The target is the IrrE N-terminal-like domain-containing protein from Weissella, possibly a single domain of it.

Target sequence: MTDLINYLLFIAIRNDIKVVFSEDLDTYTPDLSVPSQRKVIINRNSNNNVSVAFRLAHELSHILFGSVEQNRVYAFSIGATKSSERIAHEQAMHIIAKYVFQDTPVEYRNYINFMESLGLPSYFEDMAREAVMQA

Starting minibinder sequence: MTKEEIFEKFERAMEDADPKNEEKMAEVLNESIEWIVENNLDGEDPDELIIELFKLFDELKAKLAKQ

Folding the sequences together gives this model.
């Protein structure tokens, strides 16, 4: 987990994204992406069972992949749409799976253990399987 | 603008916003973050101010949703 978080922070640094871990937010307050300022704020007080690593990858993905590939560049959107949340989930899983399975042949990859280690609910199963198989 | 003026203007904009319009709510928050960065508030860390503002945003959004 620590190695994964360091990998994600390295991605953030390479992409000029500042990551702030806050201990001042309420337990129910979500994490935040601020694309206009290239900042991510992760709530250290969160009671969310989803791992810090996945939540960080999710928020980074809003900045890294928030503009649609149709070259609608630099559109600000702090209010995530349903489709932007799905893209952020998918991209977060791809980023993490690429790191986790970089030296693991496909036939040895266990997407259930991947989900469990990240605290992902079962409704992510198809998305997680696809990301793990395509890593 | 001072910190107090930024936060007061933010709070007024939140009270005027429709809490069901998440795009507008996000726009209000982003505009206020831009004011924090642009005004170079002496002795203040802009990241800490953004966190403080976001805490207030979450509280106000919850209050408005209960009306």
């Amino acid at each position: 987990m620590t190695d994964l978080i360091n990998y994600l922070l390295f991605i953030a640094i390479r992409n000029d994204i500042k990551v702030v871990f806050s201990e001042d937010l309420d337990t129910y307050t979500p994490d935040l992406s601020v694309p206009s300022q290239r900042k991510v704020i992760i709530n250290r007080n969160s009671n969310n069972n989803v791992s810090v690593a996945f939540r960080l990858a999710h928020e980074l993905s809003h900045i890294l992949f928030g503009s649609v590939e149709q070259n609608r560049v630099y559109a600000f959107s702090i209010g995530a749409t349903k489709s932007s949340e799905r893209i952020a989930h998918e991209q977060a899983m791809h980023i993490i799976a690429k790191y986790v399975f970089q030296d693991t042949p496909v036939e040895y990859r266990n997407y259930i253990n991947f989900m469990e280690s990240l605290g992902l609910p079962s409704y992510f199963e198809d998305m997680a399987r696809e990301a793990v198989m395509q890593a | 603008m001072t910190k107090e003026e930024i936060f007061e203007k933010f709070e007024r904009a939140m009270e005027d916003a429709d809490p069901k319009n998440e795009e507008k709510m996000a726009e209000v928050l982003n505009e206020s973050i831009e004011w924090i960065v642009e005004n170079n508030l002496d002795g203040e860390d802009p990241d800490e101010l953004i966190i403080e503002l976001f805490k207030l945003f979450d509280e106000l959004k919850a209050k408005l949703a209960k009306q």

All structures and binding outcomes described here are computed predictions, with no affinity measurements behind them.

## Design 1: E27V and V37L

The replacements E27V and V37L, both in binder helix 2, were strongly disfavored by the calculation relative to the starting design. E27 had made no consistent target contact, and V37 had only grazed target Q37, yet the variant could not be placed reliably on the target. These sparse contacts did not explain the result, and the starting design remained the reference.

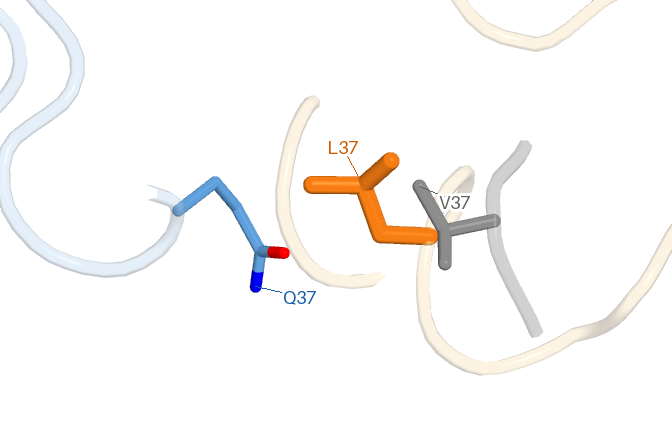
V37L near target Q37, with the old side chain in gray, the new one in orange and target residues in blue. In every panel, a dashed line is a polar contact in that particular model; the text goes by what most predictions agree on, which may be fewer bonds.

## Design 2: A26E

With A26E in helix 2, the modelled interface improved. The alanine had rested against target I78. In a shifted pose, the glutamate lay against target R72 and V73 and formed a salt bridge with R72. Binder E22 also paired with target K82, while binder E23 met R72 but approached the like-charged target E69. The new charge pairs probably outweighed that repulsion, and this design became the reference.

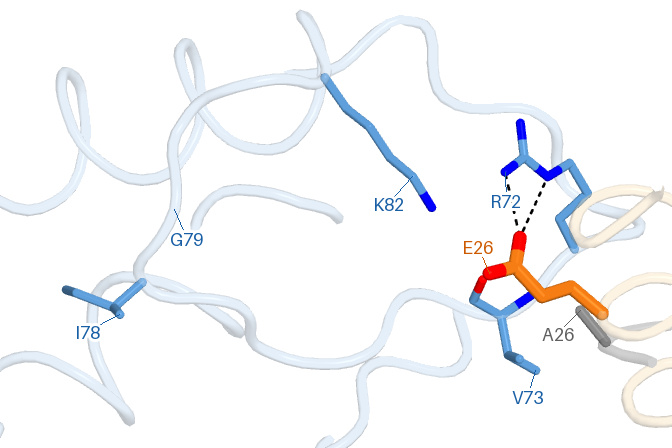
A26E with target R72, V73, I78, G79 and K82.

## Design 3: N30W

Computed binding went down sharply with N30W in helix 2. The asparagine had hydrogen-bonded to target S36 and fitted against target N71 and R72, whereas the tryptophan variant had no dependable binding mode. A bulky indole probably could not be accommodated in this polar site. The reference was unchanged.

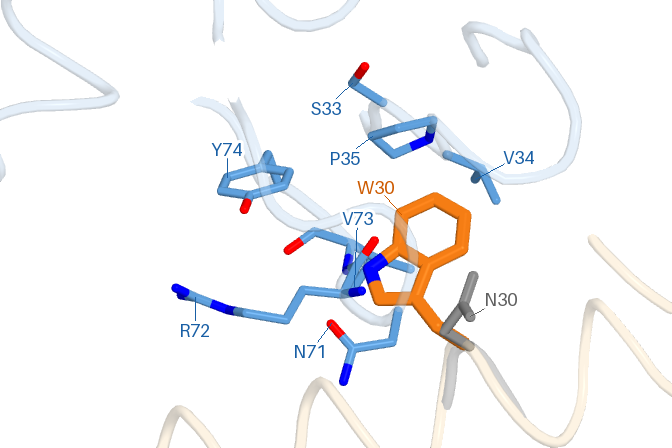
N30W laid onto the earlier design's pose, with target residues including V34, N71, R72 and V73.

## Design 4: E27Y

E27Y, in helix 2, was expected to enhance affinity. The glutamate had sat close to target E69, an acid beside an acid. Tyrosine instead hydrogen-bonded to E69 and lay against target E69, N71 and R72. Binder E23 gained a salt bridge to R72 and no longer sat near E69, although the bridge from binder E22 to target K82 was lost. Reduced repulsion and the added contact may both have helped. This design, carrying A26E and E27Y, became the reference.

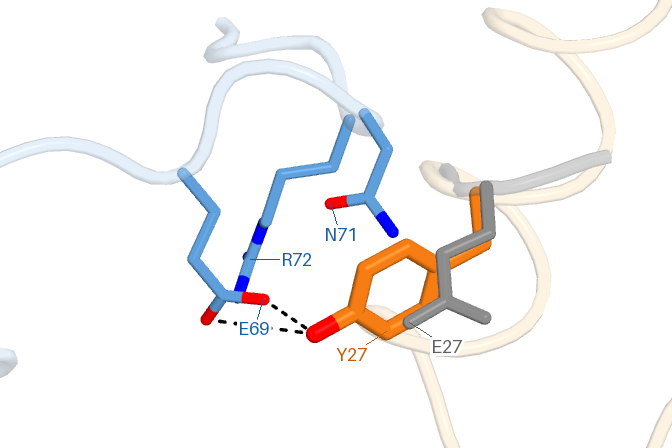
E27Y with target E69, N71 and R72.

## Design 5: D47S

The modelled interface deteriorated severely with D47S in helix 3. The aspartate had formed salt bridges with target K18 and K39 and touched V20, all on strands of the target. With serine, the binder's position became uncertain. A short neutral side chain cannot balance the lysines' charge, which suggested that this pairing anchored helix 3. The replacement was not kept.

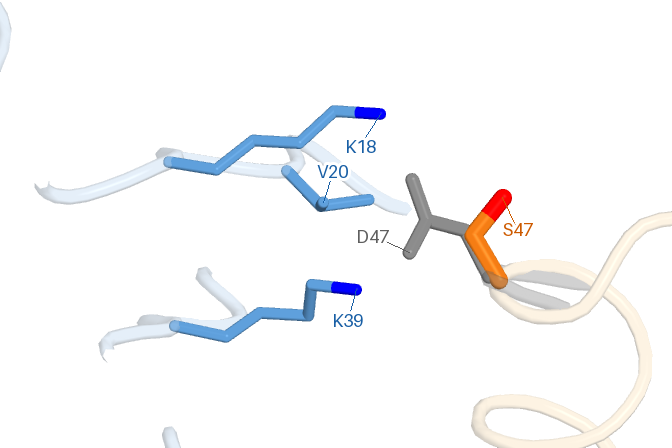
D47S laid onto the earlier design's pose, with target K18, V20 and K39.

## Design 6: N30H

N30H in helix 2 was disfavored by the calculation. Histidine preserved the hydrogen bond to target S36 and the contact with target N71 and R72, but lacked the bond that asparagine made to the N71 backbone in the reference. New hydrogen bonds from binder E34 to target S36 and Q37 did not make up the difference. The ring probably matched the site's geometry less well than the small amide, and N30 was retained.

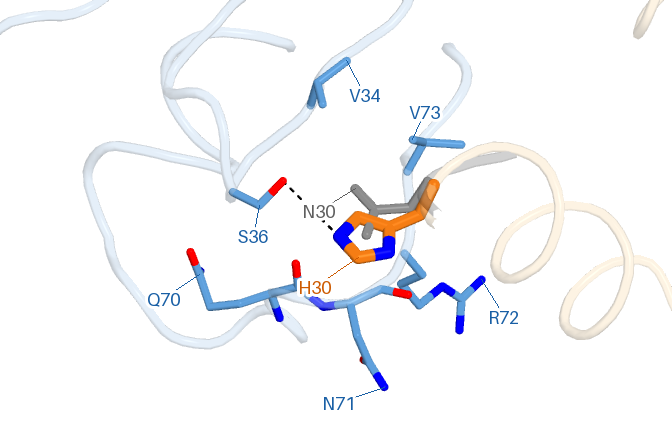
N30H with target residues including S36, N71 and R72.

## Design 7: D58S

Computed binding was essentially unchanged by D58S in helix 3. The aspartate had rested on target T29 and hydrogen-bonded to it, whereas the serine hardly reached it. That bond therefore appeared to contribute little, perhaps because water can satisfy the same polar groups. The reference stayed as it was.

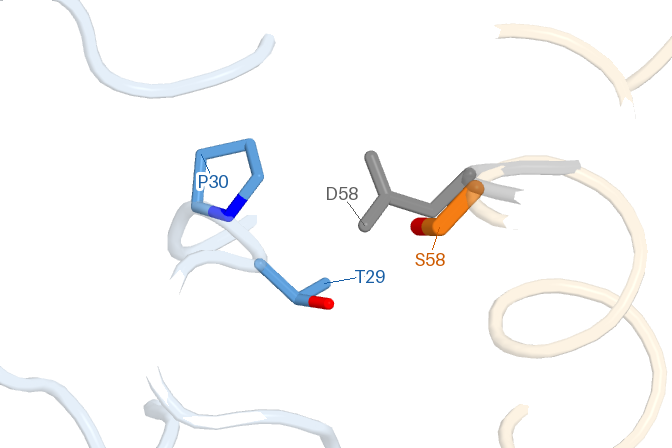
D58S with target T29 and P30.

## Design 8: K20G and V37D

K20G, in a binder loop, and V37D, in helix 2, were together expected to reduce affinity greatly. K20 had no persistent target contact, V37 had leaned on target Q37, and the variant gave no trustworthy complex. Glycine may have loosened the loop, or aspartate may have disturbed the helix and its contact with Q37. The effects could not be separated, and neither replacement was kept.

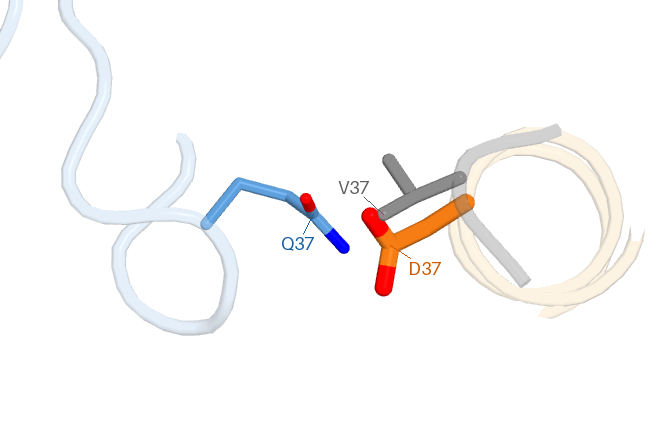
V37D near target Q37.

## Design 9: E23M

The calculation showed no clear preference for or against E23M in helix 2. Methionine kept the contact with target R72 but gave up the glutamate's salt bridge. The charge at position 23 thus seemed dispensable, possibly because binder E26 also paired with R72. The reference kept E23.

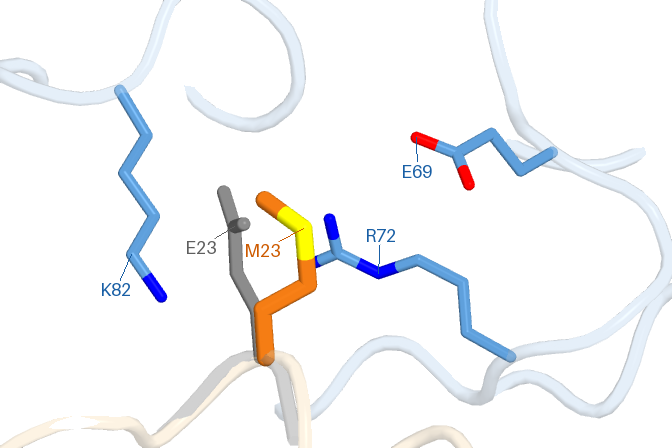
E23M with target E69, R72 and K82.

## Design 10: F54Y and D58M

Computed binding went up with F54Y and D58M, both in helix 3. Like phenylalanine, the tyrosine lay against target L25, T29 and L32, but it hydrogen-bonded to the backbone of target P30, which the old ring had simply touched. Methionine exchanged the aspartate's hydrogen bond to T29 for nonpolar contact spanning T29 and P30. Binder E59 also no longer sat near the like-charged target D26.

An aromatic ring with a polar tip, beside a flexible hydrophobic side chain, plausibly suited this mix of nonpolar groups and exposed backbone. Neither replacement could be credited alone. Both joined A26E and E27Y in the new reference.

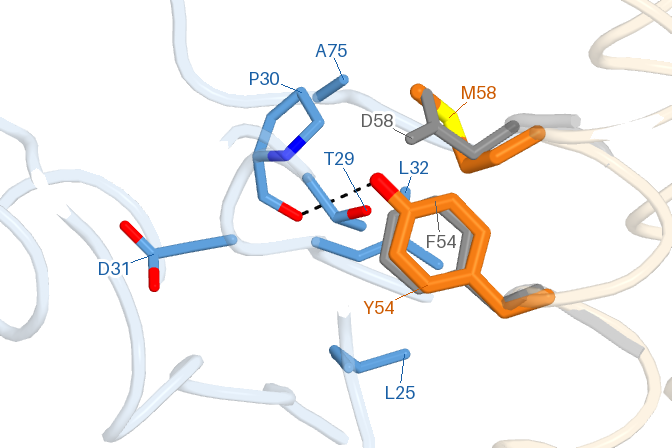
F54Y and D58M with target residues including L25, T29, P30 and L32.

## Design 11: L29I and N30Q

Combining L29I and N30Q in helix 2 made the modelled interface deteriorate markedly. Isoleucine touched target V73 as leucine had. Glutamine kept the hydrogen bond to target S36 but lost the one to the N71 backbone, and contacted V73 in place of R72. Binder E23 also parted from target R72, and binder Y27 no longer lay against target E69. The longer amide may have displaced this loop, although the branched isoleucine could also have contributed. Both replacements were discarded.

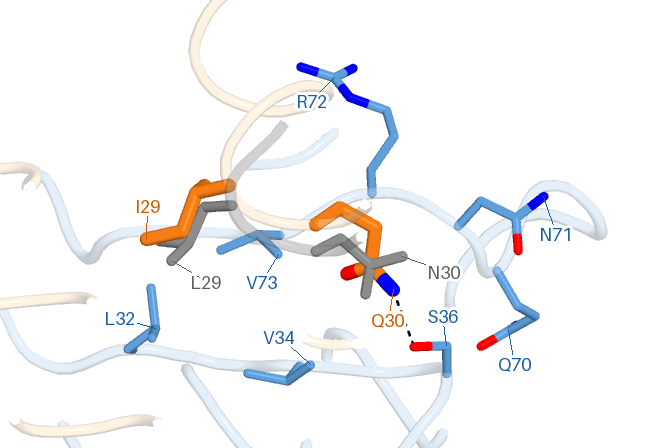
N30Q and L29I with target residues including S36, N71, R72 and V73.

## Design 12: N30K

N30K in helix 2 was expected to reduce affinity. Lysine reached target N71, R72 and V73 but reproduced neither the S36 nor the N71 backbone hydrogen bond. Binder E23 and E26 both lost close contact with R72, perhaps because of the extra length and positive charge beside it. New contacts from binder E34 to target S36 and Q37, and from binder I50 to target K39, did not compensate. The reference was retained.

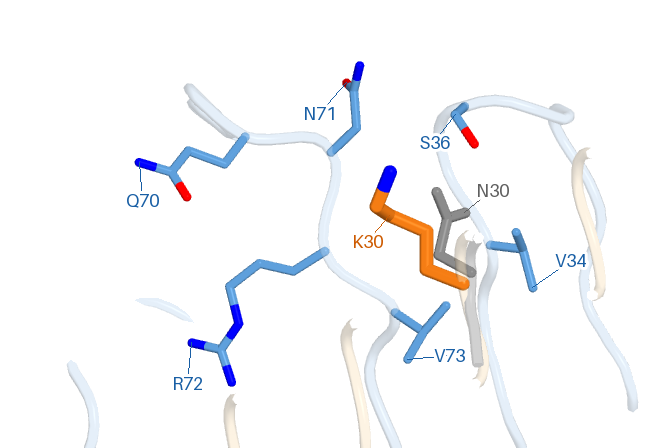
N30K with target residues including S36, N71, R72 and V73.

## Design 13: D47S

D47S in helix 3, now applied to the reference containing Y54 and M58, was again heavily disfavored by the calculation. Without the aspartate's salt bridges to target K18 and K39, no well-defined complex emerged. The changes farther along the helix evidently could not substitute for this pairing, and D47 was kept.

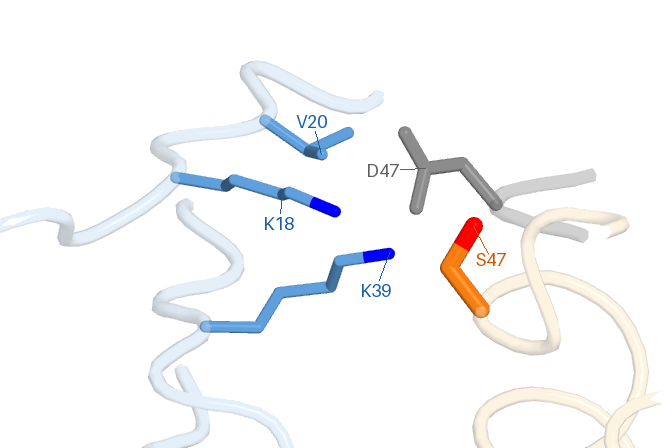
D47S with target K18, V20 and K39.

## Design 14: Y27H and D47Q

Computed binding dropped steeply with Y27H in helix 2 and D47Q in helix 3. Y27 had hydrogen-bonded to target E69 and D47 had paired with target K18 and K39, but the variant's placement was too uncertain to assign new contacts. Glutamine is polar but uncharged, so lost charge pairing was a plausible cause, as with D47S. An effect of the histidine could not be excluded. Neither replacement was adopted.

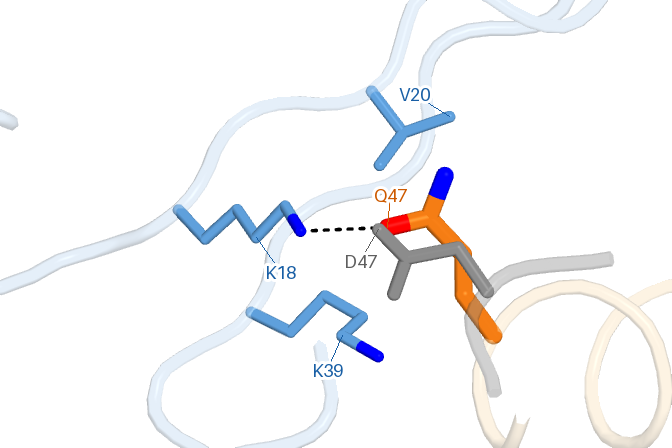
D47Q with target K18, V20 and K39.

## Design 15: Y27E

Restoring the original helix 2 glutamate with Y27E left the modelled interface about as favorable as before. The hydrogen bond to target E69 and the contact with target N71 disappeared, and the like-charge approach to E69 returned, although the glutamate still touched target R72. The contacts did not explain this tolerance. The tyrosine's earlier advantage may have depended on the rest of the sequence, which now included Y54 and M58. Y27 stayed in the reference.

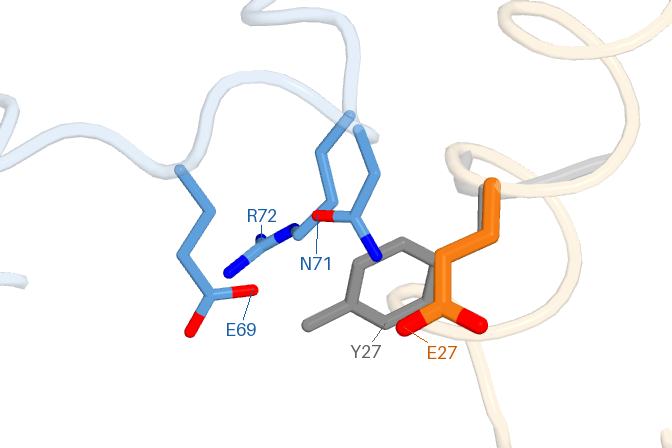
Y27E with target E69, N71 and R72.

## Design 16: E23Y and D47W

The calculation disfavored E23Y in helix 2 combined with D47W in helix 3. Tyrosine stayed against target R72 without a salt bridge. Tryptophan spread across target K18, V20, K39 and I41 but could not form salt bridges with the lysines, while binder E22 regained its bridge to target K82. Since E23M had been tolerated, position 47 was the likelier source of the decline, with the broad indole contact perhaps offsetting part of the loss. The reference did not change.

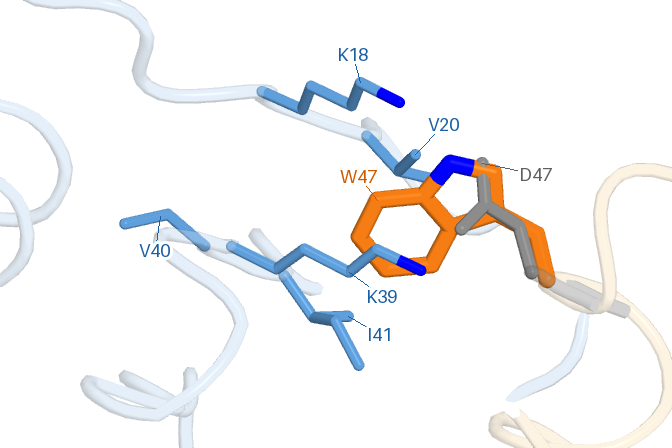
D47W with target K18, V20, K39, V40 and I41.

## Design 17: D47Y

D47Y in helix 3 was expected to reduce affinity substantially. The salt bridges to target K18 and K39 were no longer possible, and the binder could not be positioned with any certainty. Unlike the tryptophan-containing design, this one showed no sign that an aromatic ring could hold the site, a difference the contacts left unexplained. The replacement was not carried forward.

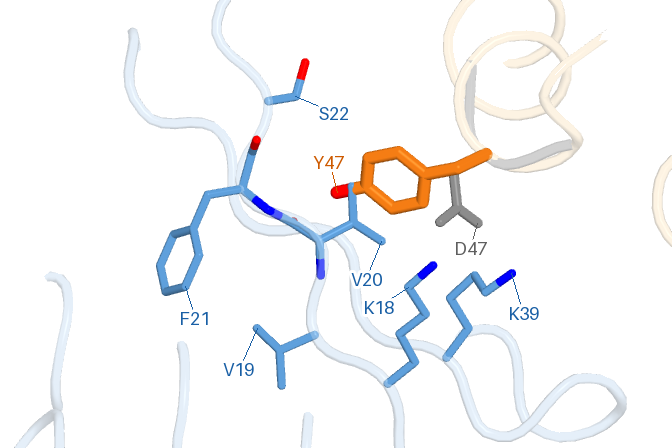
D47Y laid onto the earlier design's pose, with target residues including K18, V20 and K39.

## Final design and target preferences

The best design overall was design 10, carrying A26E, E27Y, F54Y and D58M. Its interface was predicted with confidence, and its computed binding was far better than that of the starting design.

Final sequence: MTKEEIFEKFERAMEDADPKNEEKMEYVLNESIEWIVENNLDGEDPDELIIELYKLFMELKAKLAKQ

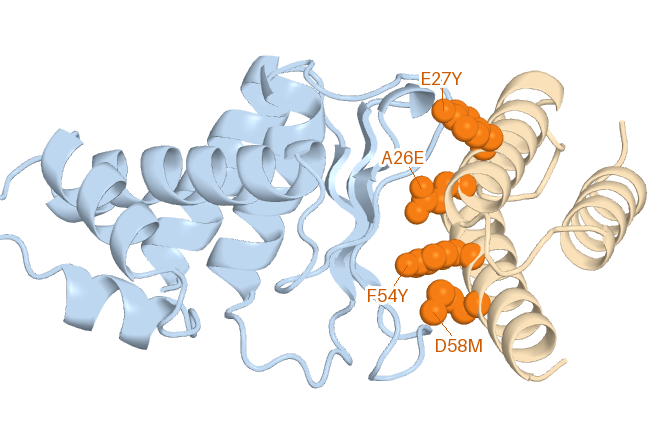
The final complex, with the target in pale blue, the binder in pale orange and side chains that differ from the start as orange spheres.

On binder helix 2, the predictions favored glutamate at position 26, paired with target R72, and asparagine at position 30, hydrogen-bonded to target S36 and the N71 backbone. Tyrosine at position 27 suited target E69, although its advantage was not consistent, and position 23 tolerated methionine in place of its acid. Binder L29 contacted target V73, I33 met target V34 and Q37, and V37 touched Q37, but none was varied alone.

On helix 3, the predictions favored aspartate at position 47, facing target K18 and K39. They also favored tyrosine at 54 together with methionine at 58, covering the target surface around L25, T29, P30 and L32. Binder I51, against target S22, L25 and I41, and K55, hydrogen-bonded to the target D24 backbone, completed this face but were not tested.

The changes most consistently disfavored by the calculation were enlarging N30 and replacing D47 with an uncharged residue, whether small, polar or aromatic. Replacing V37 also warrants caution, since both paired changes that included it were predicted to weaken binding greatly.